Editing an antibody Fv against co-chaperonin GroES

The target is co-chaperonin GroES: MTPLADRLVIRIVQAEKVTPGGIIIPDSVSTVAGHLKGEVLAVGSGAKNKKGQIRPLDVKLGDFVLFAEYAGTKVEFNSEELQIVNESDVMGIVQK

The starting Fv, numbered sequentially along each chain, is: VH: QVQLVESGPGRVKPSQTLSLTCTVSGDPVSSPRTVWNWIRQPAGKELEWIGRIYDSGVTFYNPSLKSRVTISVDRSKNEFSLTLNSVTAADTAVYFCGRSRIGHPVQYWGQGTLVTVSS VL: AIQMTQSPSTLSASVGDRVTITCRASQDISNALAWYQQKPGKAPKLLIYDASNLQSGVPTRFSGSGSGTEFTLTISSLQPDDFASYYCQQLKDGSTFGRGTKVEIK

Backbone model:
Amino acid sequence: MTPLADRLVIRIVQAEKVTPGGIIIPDSVSTVAGHLKGEVLAVGSGAKNKKGQIRPLDVKLGDFVLFAEYAGTKVEFNSEELQIVNESDVMGIVQK
Amino acid sequence: QVQLVESGPGRVKPSQTLSLTCTVSGDPVSSPRTVWNWIRQPAGKELEWIGRIYDSGVTFYNPSLKSRVTISVDRSKNEFSLTLNSVTAADTAVYFCGRSRIGHPVQYWGQGTLVTVSS
Amino acid sequence: AIQMTQSPSTLSASVGDRVTITCRASQDISNALAWYQQKPGKAPKLLIYDASNLQSGVPTRFSGSGSGTEFTLTISSLQPDDFASYYCQQLKDGSTFGRGTKVEIK
């Protein structure tokens, strides 16, 4: 599956209770949005700018990313549930 | 298939601790990409999410309950549990345990157990 | 916290009717919304996830629509098994349920 424009295909790995920069949010903070760590399985070619030029994604195939738990669209491919998200829904690239 | 059964006391005195256990069968409580939930419903009222624990051990709790709630897993018994401290009559409800796939709402529910908080 | 306003609170309908139930979120929740059915004395049953995706095993007469702040559950032709209470749930930030809609026989 090849996503269009600035979209990514992601395999969910696990939930995270940290910011994209790895800082643990203290329990005293009243709300922590759920986040998932995922493996990027495919990337789109990039969005077009005003001049028609393609702006490639910063996220690369094989990166691990942090994104909002319920963002994007769930799809089934080869008997596996994957997510398609826009790069704008990715909060950061994390180490493996 | 996956089955969930709540167990615990039907009655708890005010200011005491409510402890419930959800026994899981048909799947390990340690299953990958799985989320274990507690939800409650006071009589005639809406459902209230209490919290969830992921297969990774990460927990999220309803902010209105966070100071009083602990959810934990016992892999040896294939169970997960709820502890709610300092209960009042407002904690009287039917308590459900639930299983979801990560990124999904709860798909599998227990039958529910009524907990009454009274003297 | 994100509040969910569900309407109507009670709905009287006949078998075969088209039934529409709405939920409004106090802030943008994108598509992070689920719909449940609950019968008295029973646990809820998931119908719809991600606002419009039908859960496996749920009859196709159930459909969901909406995004952002306004969402609709539709039952295209009400069946006897559909007389129940229905709840929406936002999943954007923690979780909040609507107060429910009871669908009763007219």

Nothing here is measured; all structures and outcomes are computed predictions.

Problem: Suppose your budget covers only variants predicted to improve binding. With the starting Fv as the template, does heavy Arg52Phe qualify?

Solution: It doesn't; predicted binding drops sharply. In CDR-H2, heavy Arg52 forms a salt bridge with target Glu69. Phenylalanine has no charge to offer that carboxylate, which may be why the variant cannot be placed reliably on the target.

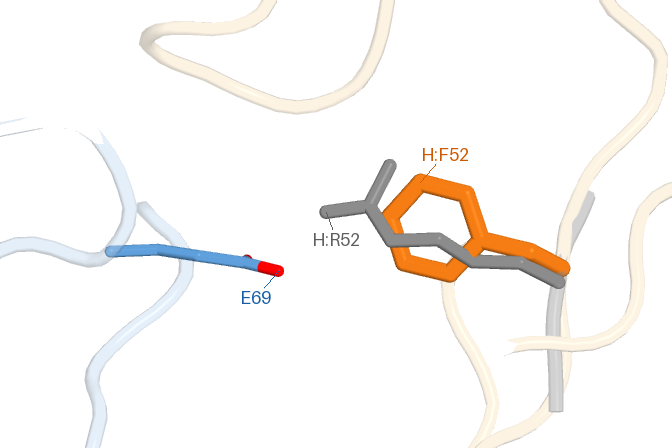
Heavy Arg52Phe is overlaid on the template's pose near target Glu69, with the old side chain gray, the new one orange and the target blue. Each close-up shows one of several predicted models, with close polar atoms joined by dashes; the text goes by what most predictions agree on, which may be fewer bonds.

Problem: Might combining heavy Ser56Ile and Ile102Glu with light Asp50Ser and Asp93Tyr be expected to weaken binding?

Solution: Yes, much poorer binding is expected, with no dependable structure. In the template, heavy Ser56 grazes target Gln14 and Ala15, heavy Ile102 rests against target Ile12, Ala15 and Leu36, light Asp50 pairs with target Lys74, and light Asp93 touches target Thr31. Putting a charge in a hydrophobic patch and removing a salt bridge both look costly, but no single edit can be blamed.

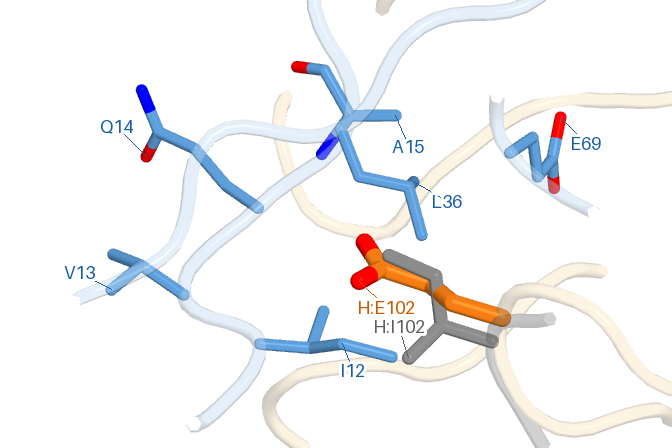
Heavy Ile102Glu is overlaid on the template's pose near target Ile12, Ala15 and Leu36.

Problem: Is heavy Tyr54Ser predicted to bind better than the template?

Solution: No, it is predicted far worse. This CDR-H2 tyrosine lies against target Ala15 and Glu69 and hydrogen-bonds to the latter. Serine keeps a hydroxyl but is probably too short for either role, though its placement is uncertain.

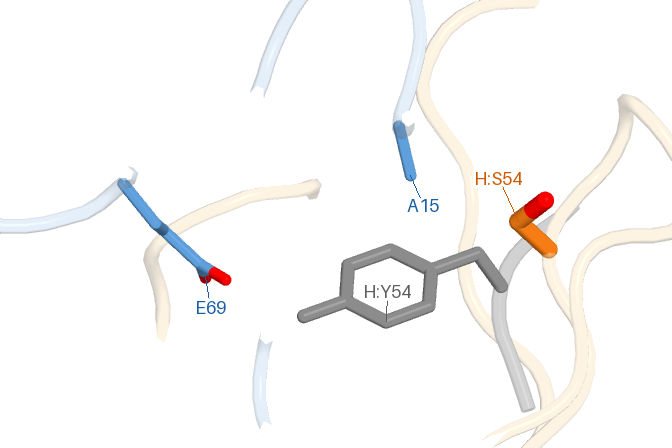
Heavy Tyr54Ser is shown with target Ala15 and Glu69.

Problem: True or false: heavy Arg52Glu with light Leu91Phe changes predicted binding very little.

Solution: False; predicted binding deteriorates greatly, and no clear arrangement emerges. Heavy Glu52 would face target Glu69 with a like charge, plausibly turning attraction into repulsion. Light Leu91 in CDR-L3 sits against target Tyr70, and the effect of enlarging it cannot be separated out.

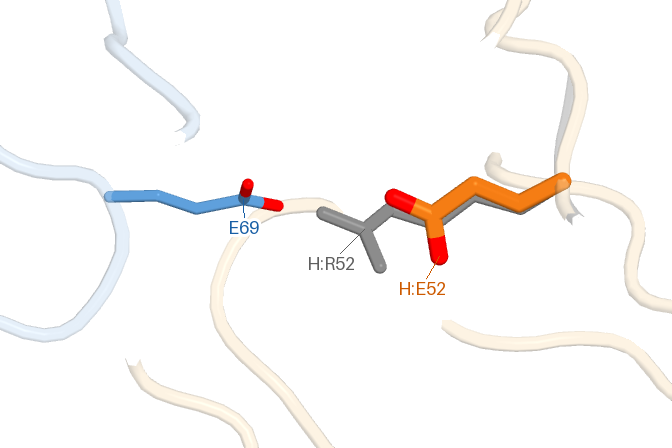
Heavy Arg52Glu is overlaid on the template's pose near target Glu69.

Problem: If only predicted improvements are worth making, does light Asp50Thr qualify?

Solution: It doesn't; predicted binding goes down. Light Asp50 in CDR-L2 makes a salt bridge with target Lys74. The variant's contacts are unresolved, but a neutral hydroxyl is presumably a poor substitute for that negative charge.

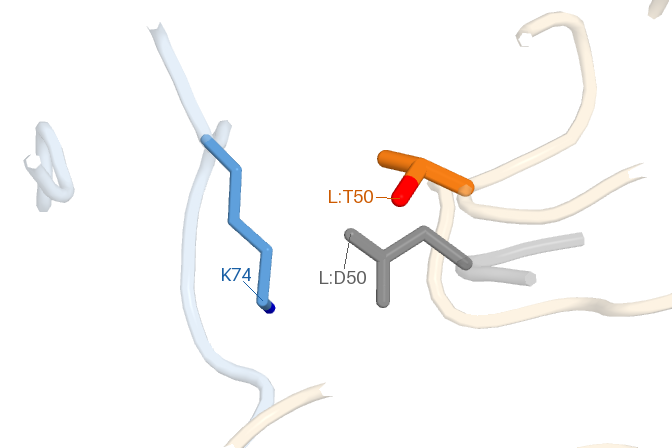
Light Asp50Thr is shown with target Lys74.

Problem: Might heavy Tyr54Leu be expected to bind more poorly?

Solution: Yes, far poorer binding is expected, without a trustworthy pose. Leucine is hydrophobic but lacks the flat ring and hydroxyl that meet target Ala15 and Glu69, suggesting that greasiness alone is insufficient.

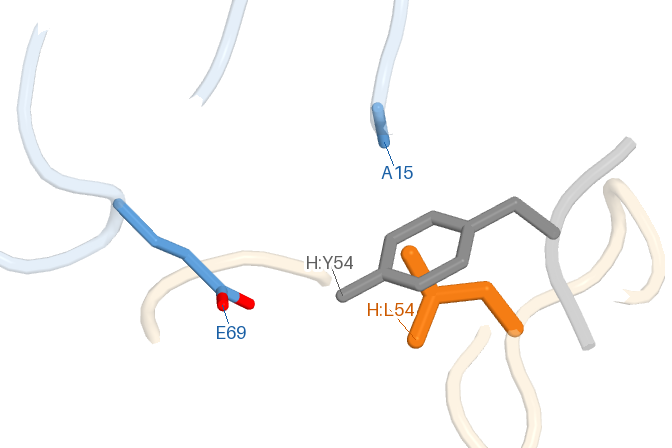
Heavy Tyr54Leu is shown with target Ala15 and Glu69.

Problem: Is heavy Tyr54Gln with light Leu91Ser predicted to be the better binder?

Solution: No, it is predicted far worse, and its docking is unsettled. Flexible, polar glutamine replaces the ring against target Ala15 and Glu69, while small serine replaces the leucine against target Tyr70. Either loss of packing could contribute.

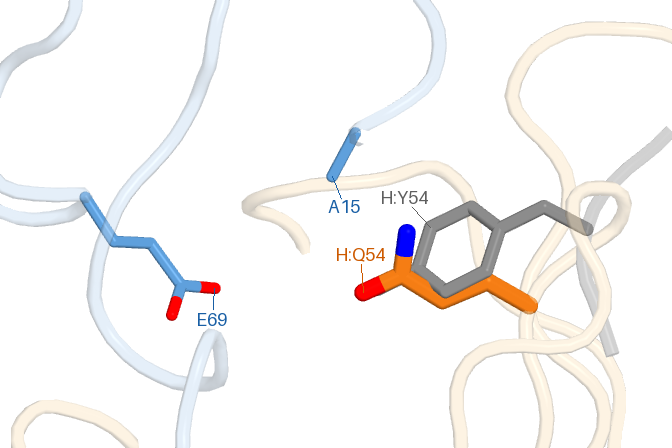
Heavy Tyr54Gln is shown with target Ala15 and Glu69.

Problem: True or false: heavy Tyr54Phe leaves predicted binding nearly unchanged.

Solution: True, and the template stays. Phenylalanine still meets target Ala15 but gives up both packing and hydrogen bonding with target Glu69. Light Asn31 also loses its bond to the backbone of target Gly72, and light Asp93 leaves target Thr31. Since these losses cost so little, the ring appears to matter more than its hydroxyl.

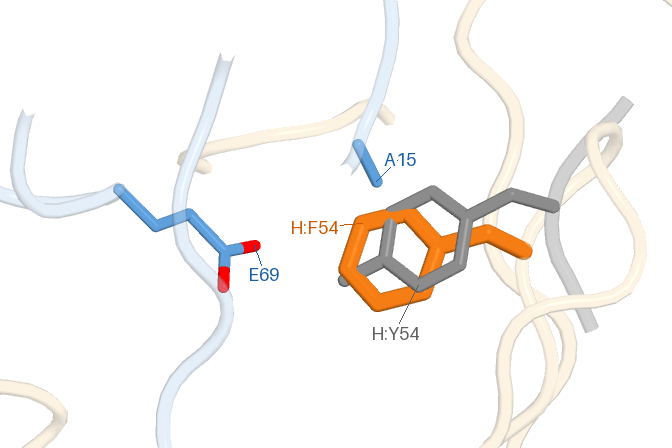
Heavy Tyr54Phe is shown with target Ala15 and Glu69.

Problem: On a budget reserved for predicted gains, does heavy Gly103Ser qualify?

Solution: It qualifies; predicted binding goes up, and this becomes the template. The CDR-H3 glycine offers only a backbone hydrogen bond to target Lys74. Serine keeps it, adds hydrogen bonds with target Glu69 and Gln83, and nestles against target Tyr70. Light Asp50 gains packing with target Lys74, while light Asp93 leaves target Thr31. A small polar side chain seems to reach partners that glycine leaves unused.

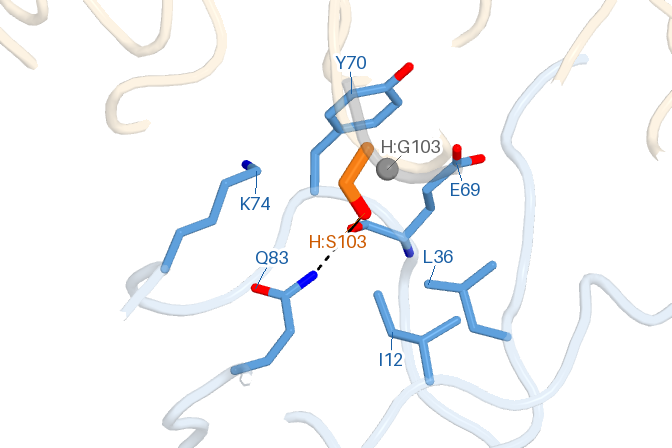
Heavy Gly103Ser is shown with target Glu69, Tyr70, Lys74 and Gln83.

Problem: Might heavy Gln107His with light Gly94Leu be expected to weaken binding?

Solution: No; better binding is predicted, and both edits carry forward. Neither new residue touches the target consistently, and light position 94 loses its backbone bond with target Val32. Heavy Trp49, Arg52 and Phe60 also release that valine. Meanwhile, the backbones of heavy Thr59 and Ser103 gain bonds to target Asp27 and Tyr70 respectively, and heavy Lys66 meets target Ser30. These exchanges do not clearly explain the gain.

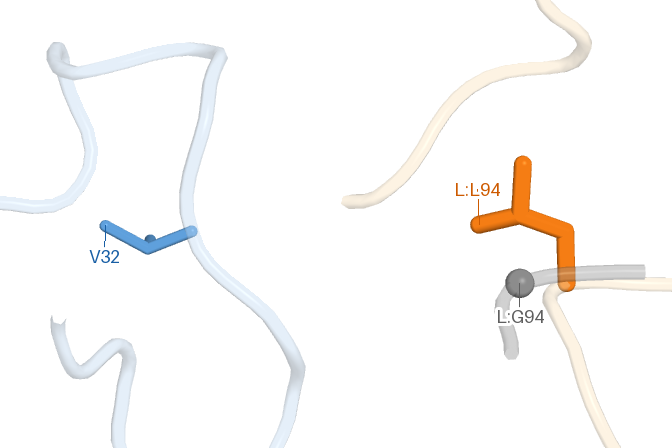
Light Gly94Leu is shown with target Val32.

Problem: Is the variant with heavy Val106Pro and light Ile29Val, Asp93Glu and Ser95Ala predicted to be the better binder?

Solution: Yes, it is predicted better, and all four edits join the template. Among these positions, only light Glu93 makes steady contact, reaching target Val32, perhaps through its extra length. Light Leu94 gains a backbone bond with that valine, heavy Val58 meets target Ala15, and heavy Phe60 trades target Lys17 for Thr31. Heavy Thr59 loses its bonds to target Lys17 and Asp27. Credit belongs to the group.

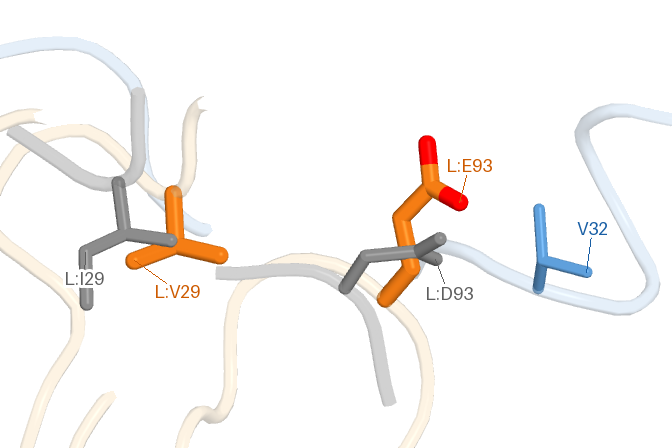
Light Asp93Glu and Ile29Val are shown with target Val32.

Problem: True or false: heavy Ser103Phe makes little difference to predicted binding.

Solution: False; predicted binding deteriorates severely, with no reliable placement. The serine hydrogen-bonds to target Glu69 and Lys74 through its backbone, and to the backbone of target Glu69 through its hydroxyl. Phenylalanine cannot supply the side-chain bond, and its bulk probably crowds the site.

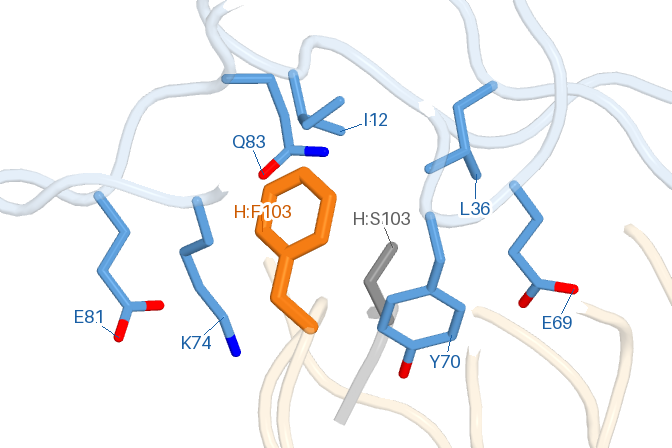
Heavy Ser103Phe is shown with target Glu69, Tyr70, Lys74 and Gln83.

Problem: If a variant must improve predicted binding to be made, does heavy Tyr54Leu qualify on the current template?

Solution: It doesn't; predicted binding again falls steeply, leaving the pose uncertain. The tyrosine still engages target Ala15 and Glu69, and gains elsewhere apparently do not make its ring dispensable.

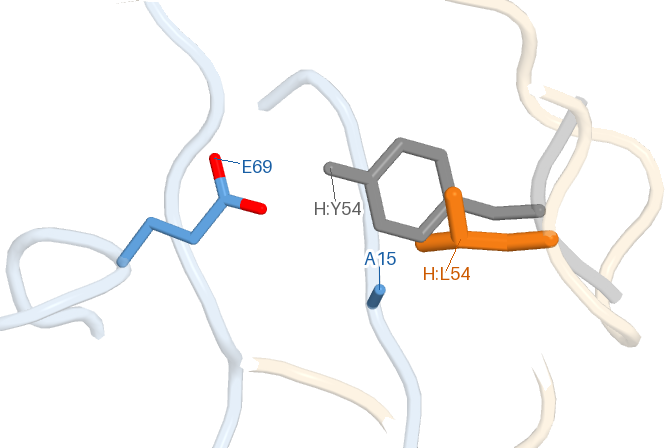
Heavy Tyr54Leu is shown with target Ala15 and Glu69.

Problem: Might heavy Ser103Asn be expected to bind more poorly?

Solution: No; it is expected to bind better and becomes the template. Asparagine keeps the backbone bond to target Lys74 and exchanges serine's bonds with target Glu69 for bonds with target Tyr70. The backbone of heavy His104 also bonds to that tyrosine. Target Glu69 loses packing with heavy Ile102 but regains its salt bridge with heavy Arg52, which has lapsed along the way. The amide plausibly adds polar reach without a ring's bulk.

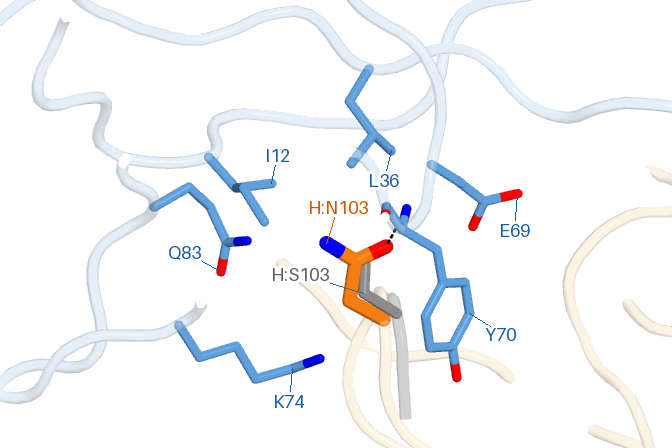
Heavy Ser103Asn is shown with target Glu69, Tyr70, Lys74 and Gln83.

Problem: Is heavy Phe60Gln predicted to bind better than the template?

Solution: No, it is predicted worse. This CDR-H2 ring covers target Thr31, Ala33 and Gly34, whereas glutamine retains only the alanine. The pose shifts: heavy Tyr54 and Ile102 meet target Gly34, and heavy Val58 meets target Ala33, while heavy Arg33, Ser56 and Tyr54 lose target Ile12, Gln14 and Ala15 respectively. The ring may help hold the Fv in register.

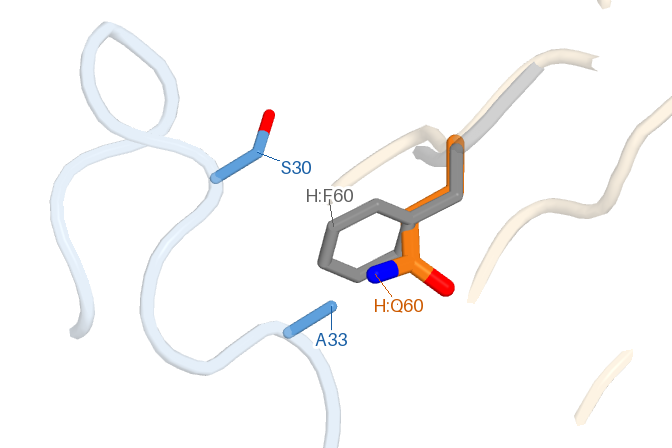
Heavy Phe60Gln is shown near target Ser30 and Ala33, with the template overlaid on the new pose.

Problem: True or false: light Leu94Glu changes predicted binding very little.

Solution: False; predicted binding deteriorates greatly. The CDR-L3 leucine lies against target Val32, and their backbones share a hydrogen bond. Glutamate sustains neither contact, and heavy Phe60 loses target Thr31. A carboxylate probably suits this nonpolar neighbor poorly.

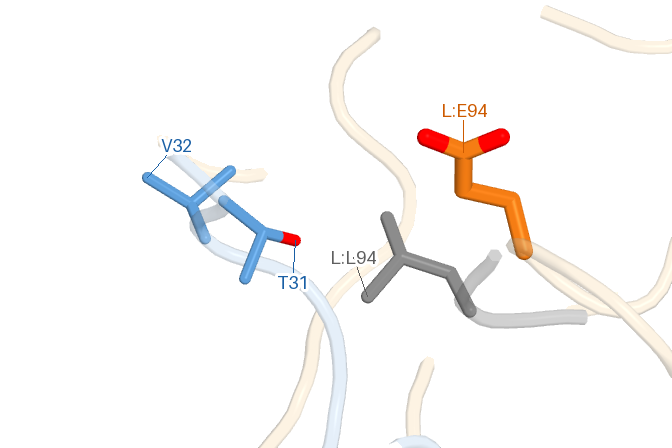
Light Leu94Glu is shown with target Thr31 and Val32.

The best design, predicted to bind far better than the start, carries heavy Gly103Asn, Val106Pro and Gln107His with light Ile29Val, Asp93Glu, Gly94Leu and Ser95Ala. Its interface is modelled confidently, and its sequence is: VH: QVQLVESGPGRVKPSQTLSLTCTVSGDPVSSPRTVWNWIRQPAGKELEWIGRIYDSGVTFYNPSLKSRVTISVDRSKNEFSLTLNSVTAADTAVYFCGRSRINHPPHYWGQGTLVTVSS VL: AIQMTQSPSTLSASVGDRVTITCRASQDVSNALAWYQQKPGKAPKLLIYDASNLQSGVPTRFSGSGSGTEFTLTISSLQPDDFASYYCQQLKELATFGRGTKVEIK

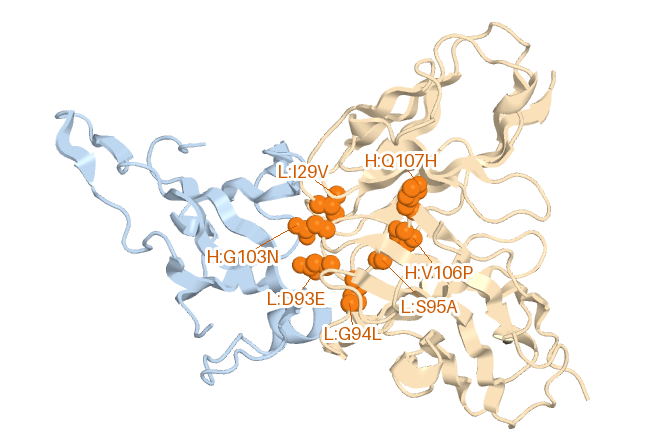
The final complex shows the target in pale blue and the binder in pale orange, with side chains that differ from the start as orange spheres.

Against this target, the predictions favor complementary charges: arginine at heavy 52 for target Glu69, and aspartate at light 50 for target Lys74. They favor aromatic rings at heavy 54, against target Ala15, and at heavy 60, over target Thr31, Ala33 and Gly34. Heavy 103 does best with a compact polar side chain that bonds to the target's backbone, with asparagine ahead of serine. Leucine at light 94 suits target Val32. Hydrophobic residues at heavy 102, against target Ile12 and Leu36, and at light 91, against target Tyr70, also look worth keeping, though that evidence comes from combined edits.

The predictions argue against removing either charge, replacing either ring with a nonaromatic side chain, putting a bulky ring at heavy 103, or introducing an acid at light 94.